# Tuning a nanobody against cytochrome c

The target is a cytochrome c from Rhodocyclales, a member of a family of heme proteins known for carrying electrons.

Target sequence: MRKIAIVIGMLAFASLAQGADAGSPQTNYMLHCSGCHGVDGSGSPGAGIPTMVNTLGHFLRVSGGRDFLVQVPGTSQSALPNGAVAELLNWILGKFSPTEIPPGSSPYSEQEVARLRNQPLDDVPAFRAEIVGRLKGIGIVIE

Starting nanobody: QVQLQESGGGLVQPGGSLRLSCAASGTIVSLNPMGWYRQAPGKERELVASIFTDGDTNYAESVEGRFTISRDNVKNTLYLQMNSLKPEDTAMYYCRDIRRKSWGQGTQVTVSS

A model of the two together, with the target as the first chain:
Amino acid sequence: MRKIAIVIGMLAFASLAQGADAGSPQTNYMLHCSGCHGVDGSGSPGAGIPTMVNTLGHFLRVSGGRDFLVQVPGTSQSALPNGAVAELLNWILGKFSPTEIPPGSSPYSEQEVARLRNQPLDDVPAFRAEIVGRLKGIGIVIE
Amino acid sequence: QVQLQESGGGLVQPGGSLRLSCAASGTIVSLNPMGWYRQAPGKERELVASIFTDGDTNYAESVEGRFTISRDNVKNTLYLQMNSLKPEDTAMYYCRDIRRKSWGQGTQVTVSS
């Protein structure tokens, strides 16, 4: 089993300004996220980039998990406007982890993204480990 | 510039109680996930307890039922009430804003007869 490792991937695709902030979630995923997480969301566990597949939706079950998905630097520091980030995250969850999303979960909104992006997260490993520990406490083991 | 000042540690007999305090600045304890960690000699630092902005708490299995994390939003202070202390609880205790890399100096808790 691979150890949970932290990926702090700030993808510097700033040269994609003209269409990127208005693009579809799929296009924005390909431009801003897939370099590290892969086209299929599988990550690179050997390089410390955890899979999102069948995993990411579980984050919505515990306190802090919803916040984490916005606050990771790859998301929070992207060039995308807040509305596009919200659409992207909702698309990622539906694409890679639809069966793990808890019943009754709300989609991310532009306002929620705006609030969360302004809160620094500079210790991704520690925050992720807290969330993983909370998930373990409710019987969900993820890497 | 998160600054954390832990206090309330000391020497206590097994079965005793201590209350740790953490005065915080540069972070607001009601608006950020906060936690207590400990490091015993020769061991890695480990999470003891955490409290998230919605008040949800989490505890290490070894302390559940004995320790209680809480906060005072007016004083911007995080607390750890430690009851039924055991020698295995001997460690340096640190508080933290879990999203940030800053650590305080810690407060020593020693449980011995």

The site combines a helix bearing the target's F127, E130 and R134 with two loops, one around S63 and one running from Q119 to the acidic D122 and D123. The nanobody's CDR2 loop faces S63 and R134, while CDR3 lies along the acidic loop and reaches the helix. Numbering is sequential along each chain, not by an antibody scheme.

Every structure and binding effect here is computed, not measured in a lab. Each step makes swaps in the nanobody and is compared with the parent, the best design so far.

## S to R at position 30, L to I at 31, R to K at 100

What do two CDR1 swaps and a shorter basic residue in CDR3 do? The variant is predicted to bind worse, with no reliable pose. In the parent, positions 30 and 31 hardly engage the target, but R100 rests on its P120 and forms a salt bridge with D122. Lysine keeps the charge yet may fit less well.

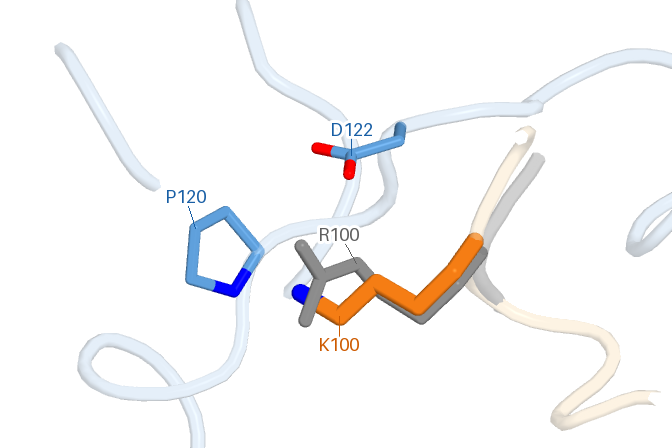
R to K at position 100 beside the target's P120 and D122, with the old side chain gray, the new one orange and target residues blue. Dashes in these pictures mark polar contacts in a single prediction; the text counts only contacts that most of the models share.

## D to R at position 54, R to G at 100

What if a CDR2 charge flips and a CDR3 side chain disappears? Predicted binding is worse, and the model cannot place the nanobody confidently. D54 hydrogen-bonds to the target's S63 in the parent, and glycine cannot replace R100's salt bridge. Either swap could be responsible.

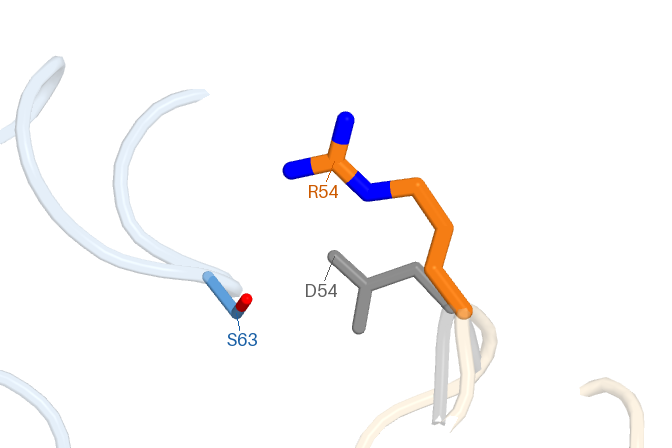
D to R at position 54 near the target's S63, overlaid on the parent's pose.

## L to Y at position 31, T to I at 57, R to F at 99

How does a greasier or more aromatic residue in each CDR fare? This design is also predicted to bind worse, without a dependable pose. L31 and T57 only graze the target, whereas R99 lies against its Q119, L121 and F127 and hydrogen-bonds to the backbone of Q119 and P120. A phenylalanine side chain cannot donate such bonds.

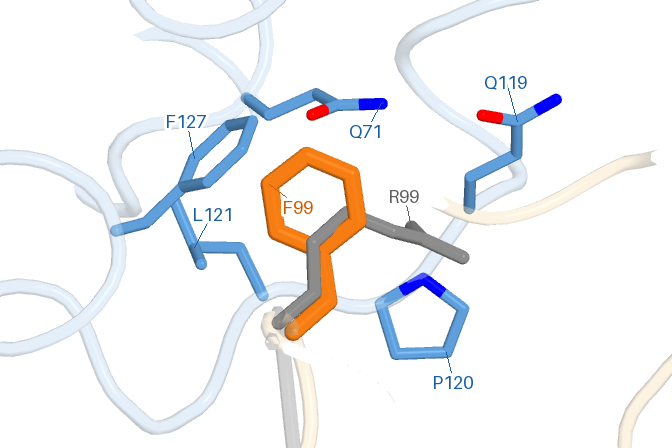
R to F at position 99, overlaid on the parent's pose, with the target's Q71, Q119, P120, L121 and F127.

## L to T at position 31, F to Y at 52

What comes of adding hydroxyl groups in CDR1 and CDR2? The nanobody is predicted to bind far better, and becomes the parent. Y52 keeps phenylalanine's packing on the target's S63, G64 and F127, gives up E130 and R134, and adds a hydrogen bond to D67. The binder's S50 now packs on E130, and its R99 trades a bond to Q119's backbone for one to Q71.

T31 only brushes Q119, as leucine did. Tyrosine's hydroxyl meeting an acidic partner is therefore the likelier explanation, though neither swap is tested alone.

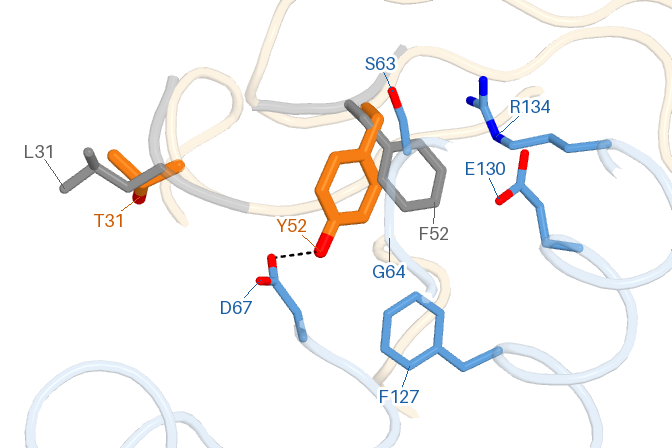
F to Y at position 52 and L to T at 31, with the target's S63, G64, D67, F127, E130 and R134.

## D to Y at position 54, N to S at 58, R to Y at 96

Can hydroxyl-bearing residues serve at two more CDR2 positions and in CDR3? The prediction is far worse binding, with no trustworthy pose. Tyrosine cannot reproduce R96's salt bridge to the target's D123. D54's bond to S63 and N58's packing on R134 are also at risk.

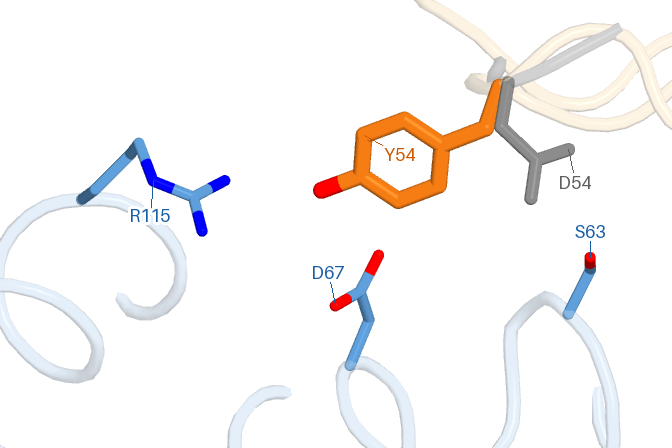
D to Y at position 54, overlaid on the parent's pose, near the target's S63, D67 and R115.

## D to T at position 54, I to L at 98, K to Q at 101

What about neutralizing charges in CDR2 and CDR3 while reshaping a hydrophobic residue? Binding is predicted to be far worse, and the pose is uncertain. The parent's I98 sits on the target's F127 and E130, and K101 lies against D122 and D123. Losing a positive charge beside those acids may hurt, as may disturbing D54.

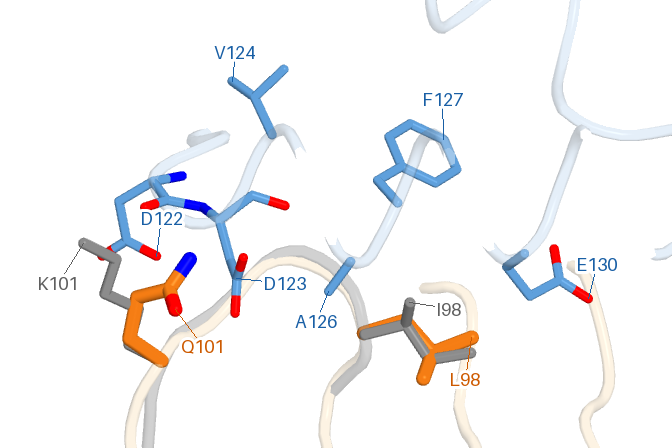
K to Q at position 101 and I to L at 98, overlaid on the parent's pose, with the target's D122, D123, V124, A126, F127 and E130.

## T to P at position 31, D to S at 54, R to K at 99

Does lysine suit CDR3 alongside a CDR1 proline and a CDR2 serine? This combination is predicted to bind far worse, and no convincing complex emerges. Lysine lacks the flat, multi-donor tip with which R99 can bond to the target's Q71 and Q119. Proline may also constrain CDR1, and serine may miss S63.

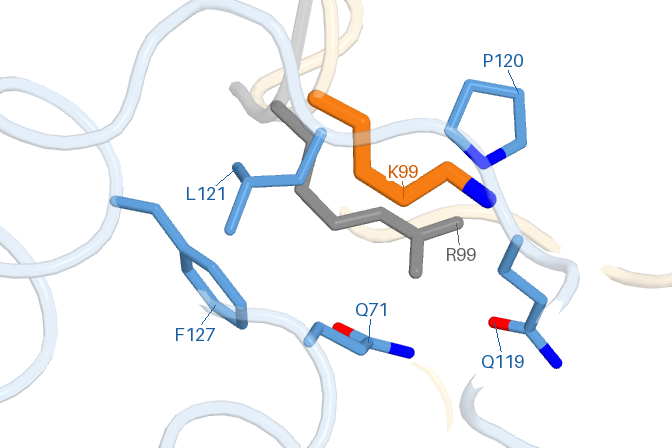
R to K at position 99, overlaid on the parent's pose, among the target's Q71, Q119, P120, L121 and F127.

## T to A at position 31, P to L at 33, D to E at 54

What happens with two CDR1 swaps and a longer CDR2 acid? The result is predicted to bind worse. L33 packs on the target's F127 and E130, where proline only skimmed F127, and I98 gains A126. But Y52 leaves F127, S50 and I98 stop packing on E130, and neither A31 nor E54 holds a steady contact. Leucine may be displacing its neighbors, while glutamate may be too long for S63.

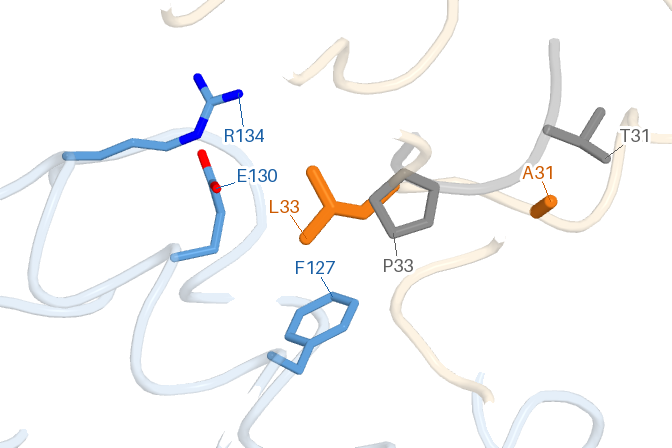
P to L at position 33 and T to A at 31, with the target's F127, E130 and R134.

## I to T at position 51, Y to W at 52, R to M at 99

How do threonine and a bigger ring in CDR2 fare with methionine in CDR3? Far worse binding is predicted, with the placement unresolved. I51 is peripheral, but tryptophan lacks the hydroxyl suited to the target's D67, and methionine offers length without R99's side-chain hydrogen bonds.

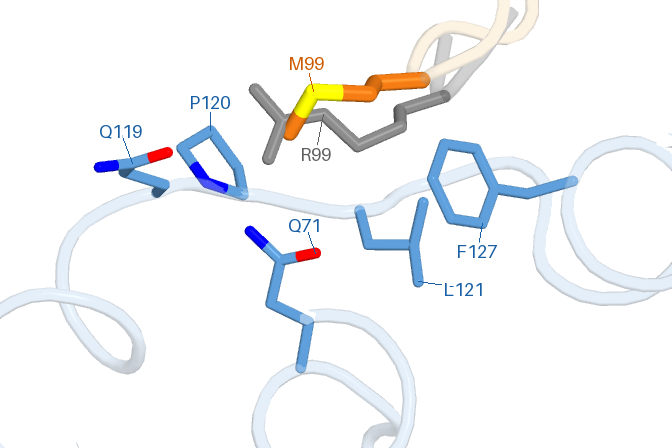
R to M at position 99 with the target's Q71, Q119, P120, L121 and F127.

## D to V at position 56, R to K at 96, I to V at 98

What follows from dropping a CDR2 acid and trimming two CDR3 residues? The design is predicted to bind better, and takes over as parent. K96 preserves the salt bridge to the target's D123, and V98 still packs on F127 and E130. V56 retains a backbone hydrogen bond to R134 but loses aspartate's salt bridge there and its contacts with S63. R99 also lets go of Q71. These contacts do not explain the gain, and no single swap can be credited.

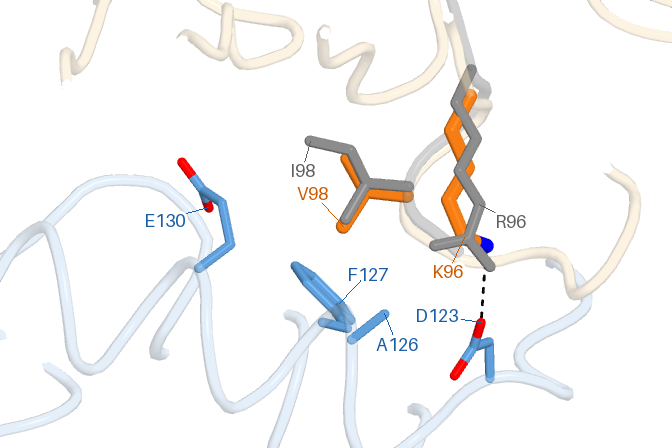
I to V at position 98 and R to K at 96, with the target's D123, A126, F127 and E130.

## N to R at position 58, R to F at 100

What if CDR2 gains an arginine and CDR3 exchanges one for a ring? Predicted binding gets worse. R58 forms a salt bridge with the target's E130 and packs on G133 and R134, but puts like charge beside R134. F100 touches D122 without the old salt bridge or P120 contact. V98 gains A126, while it, S50 and the framework's L47 all lose packing on E130. The new salt bridge apparently cannot offset these costs.

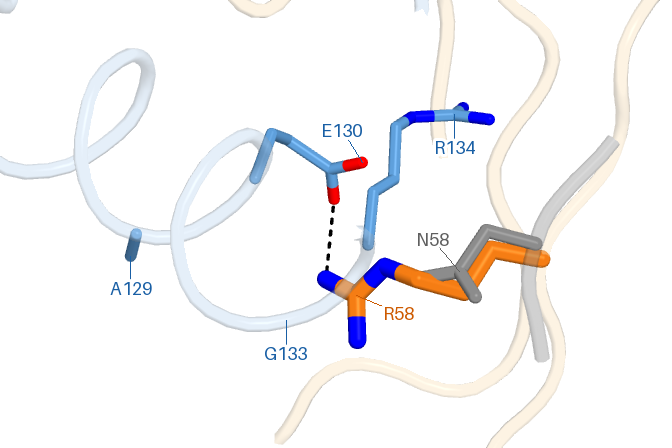
N to R at position 58 beside the target's A129, E130, G133 and R134.

## Y to T at position 52, R to W at 100

Can a small hydroxyl residue in CDR2 pair with a large ring in CDR3? The pair is predicted to bind far worse, leaving no credible pose. Threonine is probably too short to reach the target's D67, and tryptophan has no charge to offer D122.

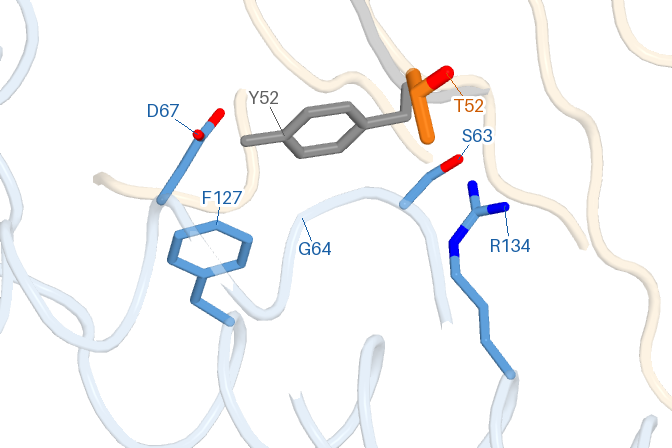
Y to T at position 52, overlaid on the parent's pose, with the target's S63, G64, D67, F127 and R134.

## Y to I at position 52, K to R at 101

How about an aliphatic CDR2 residue with a different base in CDR3? The model predicts far worse binding. I52 touches only the target's R134, abandoning S63, G64, D67 and F127. L47, S50 and V98 lose their packing on E130, although P33 gains F127 and V98 gains A126. R101 keeps lysine's contacts and adds a bond to D122's backbone, so losing tyrosine looks like the main cost.

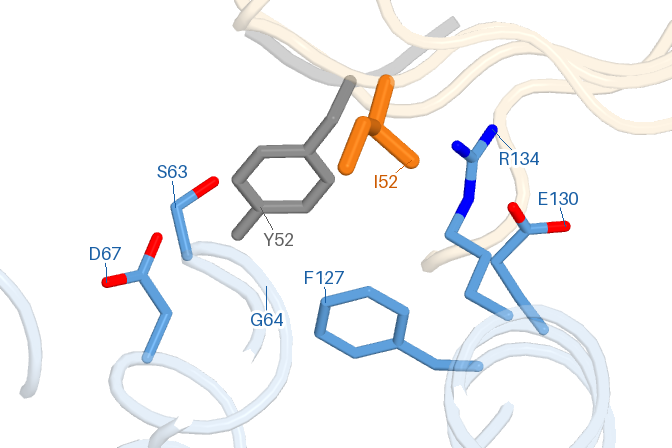
Y to I at position 52 with the target's S63, G64, D67, F127, E130 and R134.

## S to A at position 50, Y to R at 52

What do alanine and arginine bring to CDR2? They are predicted to make binding far worse, with no settled pose. Alanine removes the hydroxyl through which S50 can bond to the target's E130 and R134. Arginine might pair with D67 in principle, but it sacrifices the ring and brings positive charge near R134.

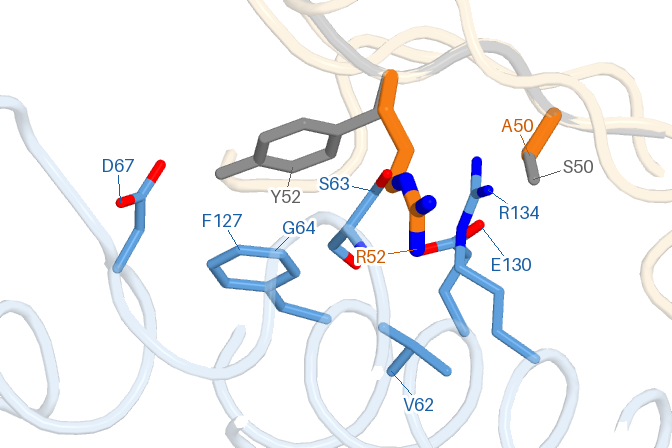
Y to R at position 52 and S to A at 50, overlaid on the parent's pose, with the target's V62, S63, G64, D67, F127, E130 and R134.

## K to E at position 96, V to Y at 98

How does CDR3 respond to a reversed charge and added bulk? Binding is expected to be far worse, and the docking is unreliable. Glutamate would repel the target's D123, which K96 attracts, and tyrosine may overfill valine's spot on F127 and E130.

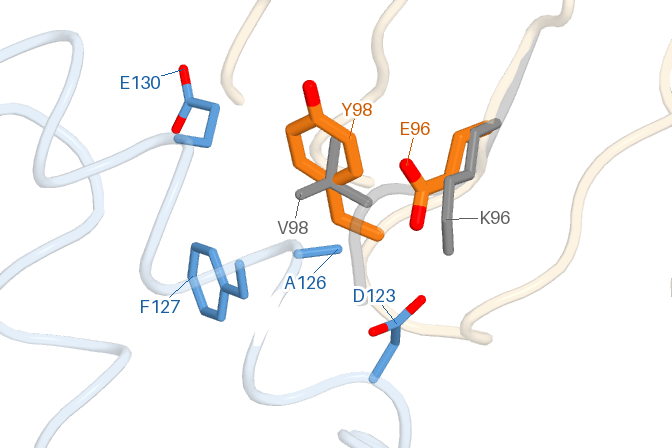
V to Y at position 98 and K to E at 96, overlaid on the parent's pose, with the target's D123, A126, F127 and E130.

## S to K at position 50, T to N at 57, N to H at 58

What about a polar reworking of CDR2? It is predicted to bind far worse, and yields no firm pose. The parent's S50 fits against both the target's E130 and R134, so lysine could crowd that spot and repel R134. The swaps at 57 and 58 also border R134 and may contribute.

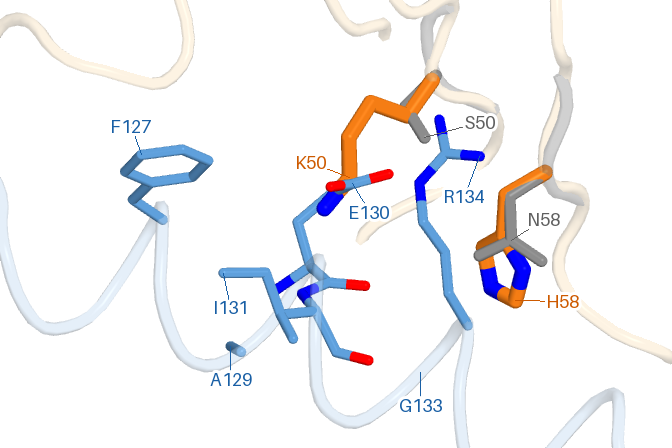
S to K at position 50 and N to H at 58, overlaid on the parent's pose, with the target's F127, A129, E130, I131, G133 and R134.

## S to R at position 50, T to L at 57

Do arginine and leucine suit CDR2? This variant is predicted to bind far worse, with its position left in doubt. T57 makes only glancing contact with the target's R134, so suspicion falls on replacing S50. Every replacement tried there removes a small hydroxyl group, though always alongside other swaps.

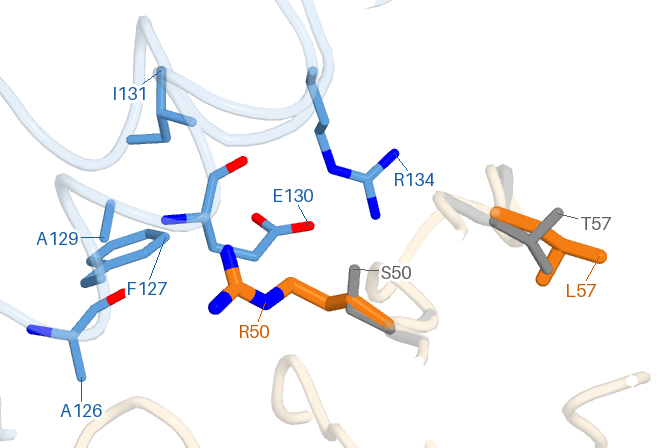
S to R at position 50 and T to L at 57, overlaid on the parent's pose, with the target's A126, F127, A129, E130, I131 and R134.

## What this target wants

The best design carries T31, Y52, V56, K96 and V98. It is predicted to bind far better than the starting nanobody, with a confidently modelled interface.

Final nanobody: QVQLQESGGGLVQPGGSLRLSCAASGTIVSTNPMGWYRQAPGKERELVASIYTDGVTNYAESVEGRFTISRDNVKNTLYLQMNSLKPEDTAMYYCKDVRRKSWGQGTQVTVSS

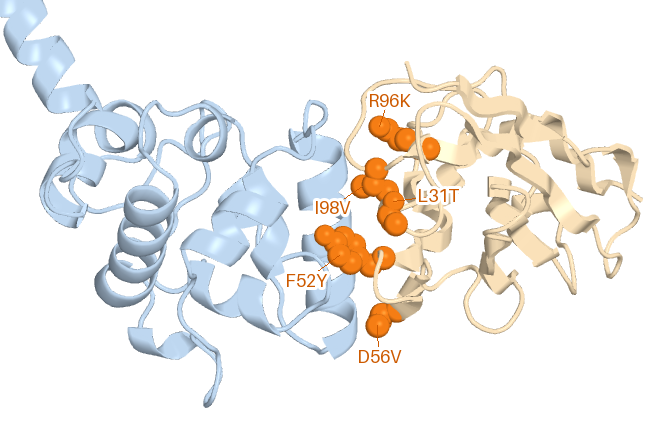
The final complex, with the target pale blue, the binder pale orange and side chains that differ from the start as orange spheres.

In CDR2, the predictions favor tyrosine at 52, its ring on the target's S63, G64 and F127 and its hydroxyl at D67. They favor a small serine at 50 for E130 and R134, aspartate at 54 for S63, and a neutral asparagine at 58 against R134. Position 56 does not need an acid.

In CDR3, they favor positive charge along the target's acidic loop: lysine or arginine at 96 for D123, R100 for D122, and K101 against both. R99 suits the Q119 to D123 stretch through packing and hydrogen bonds, while a compact hydrophobic residue at 98 covers F127 and E130.

Since swaps always come in groups, each preference is an inference. The predictions argue against replacing Y52 or R99, adding bulk at 50 or 98, placing new positive charge beside the target's R134, and stripping it from the residues facing D122 and D123.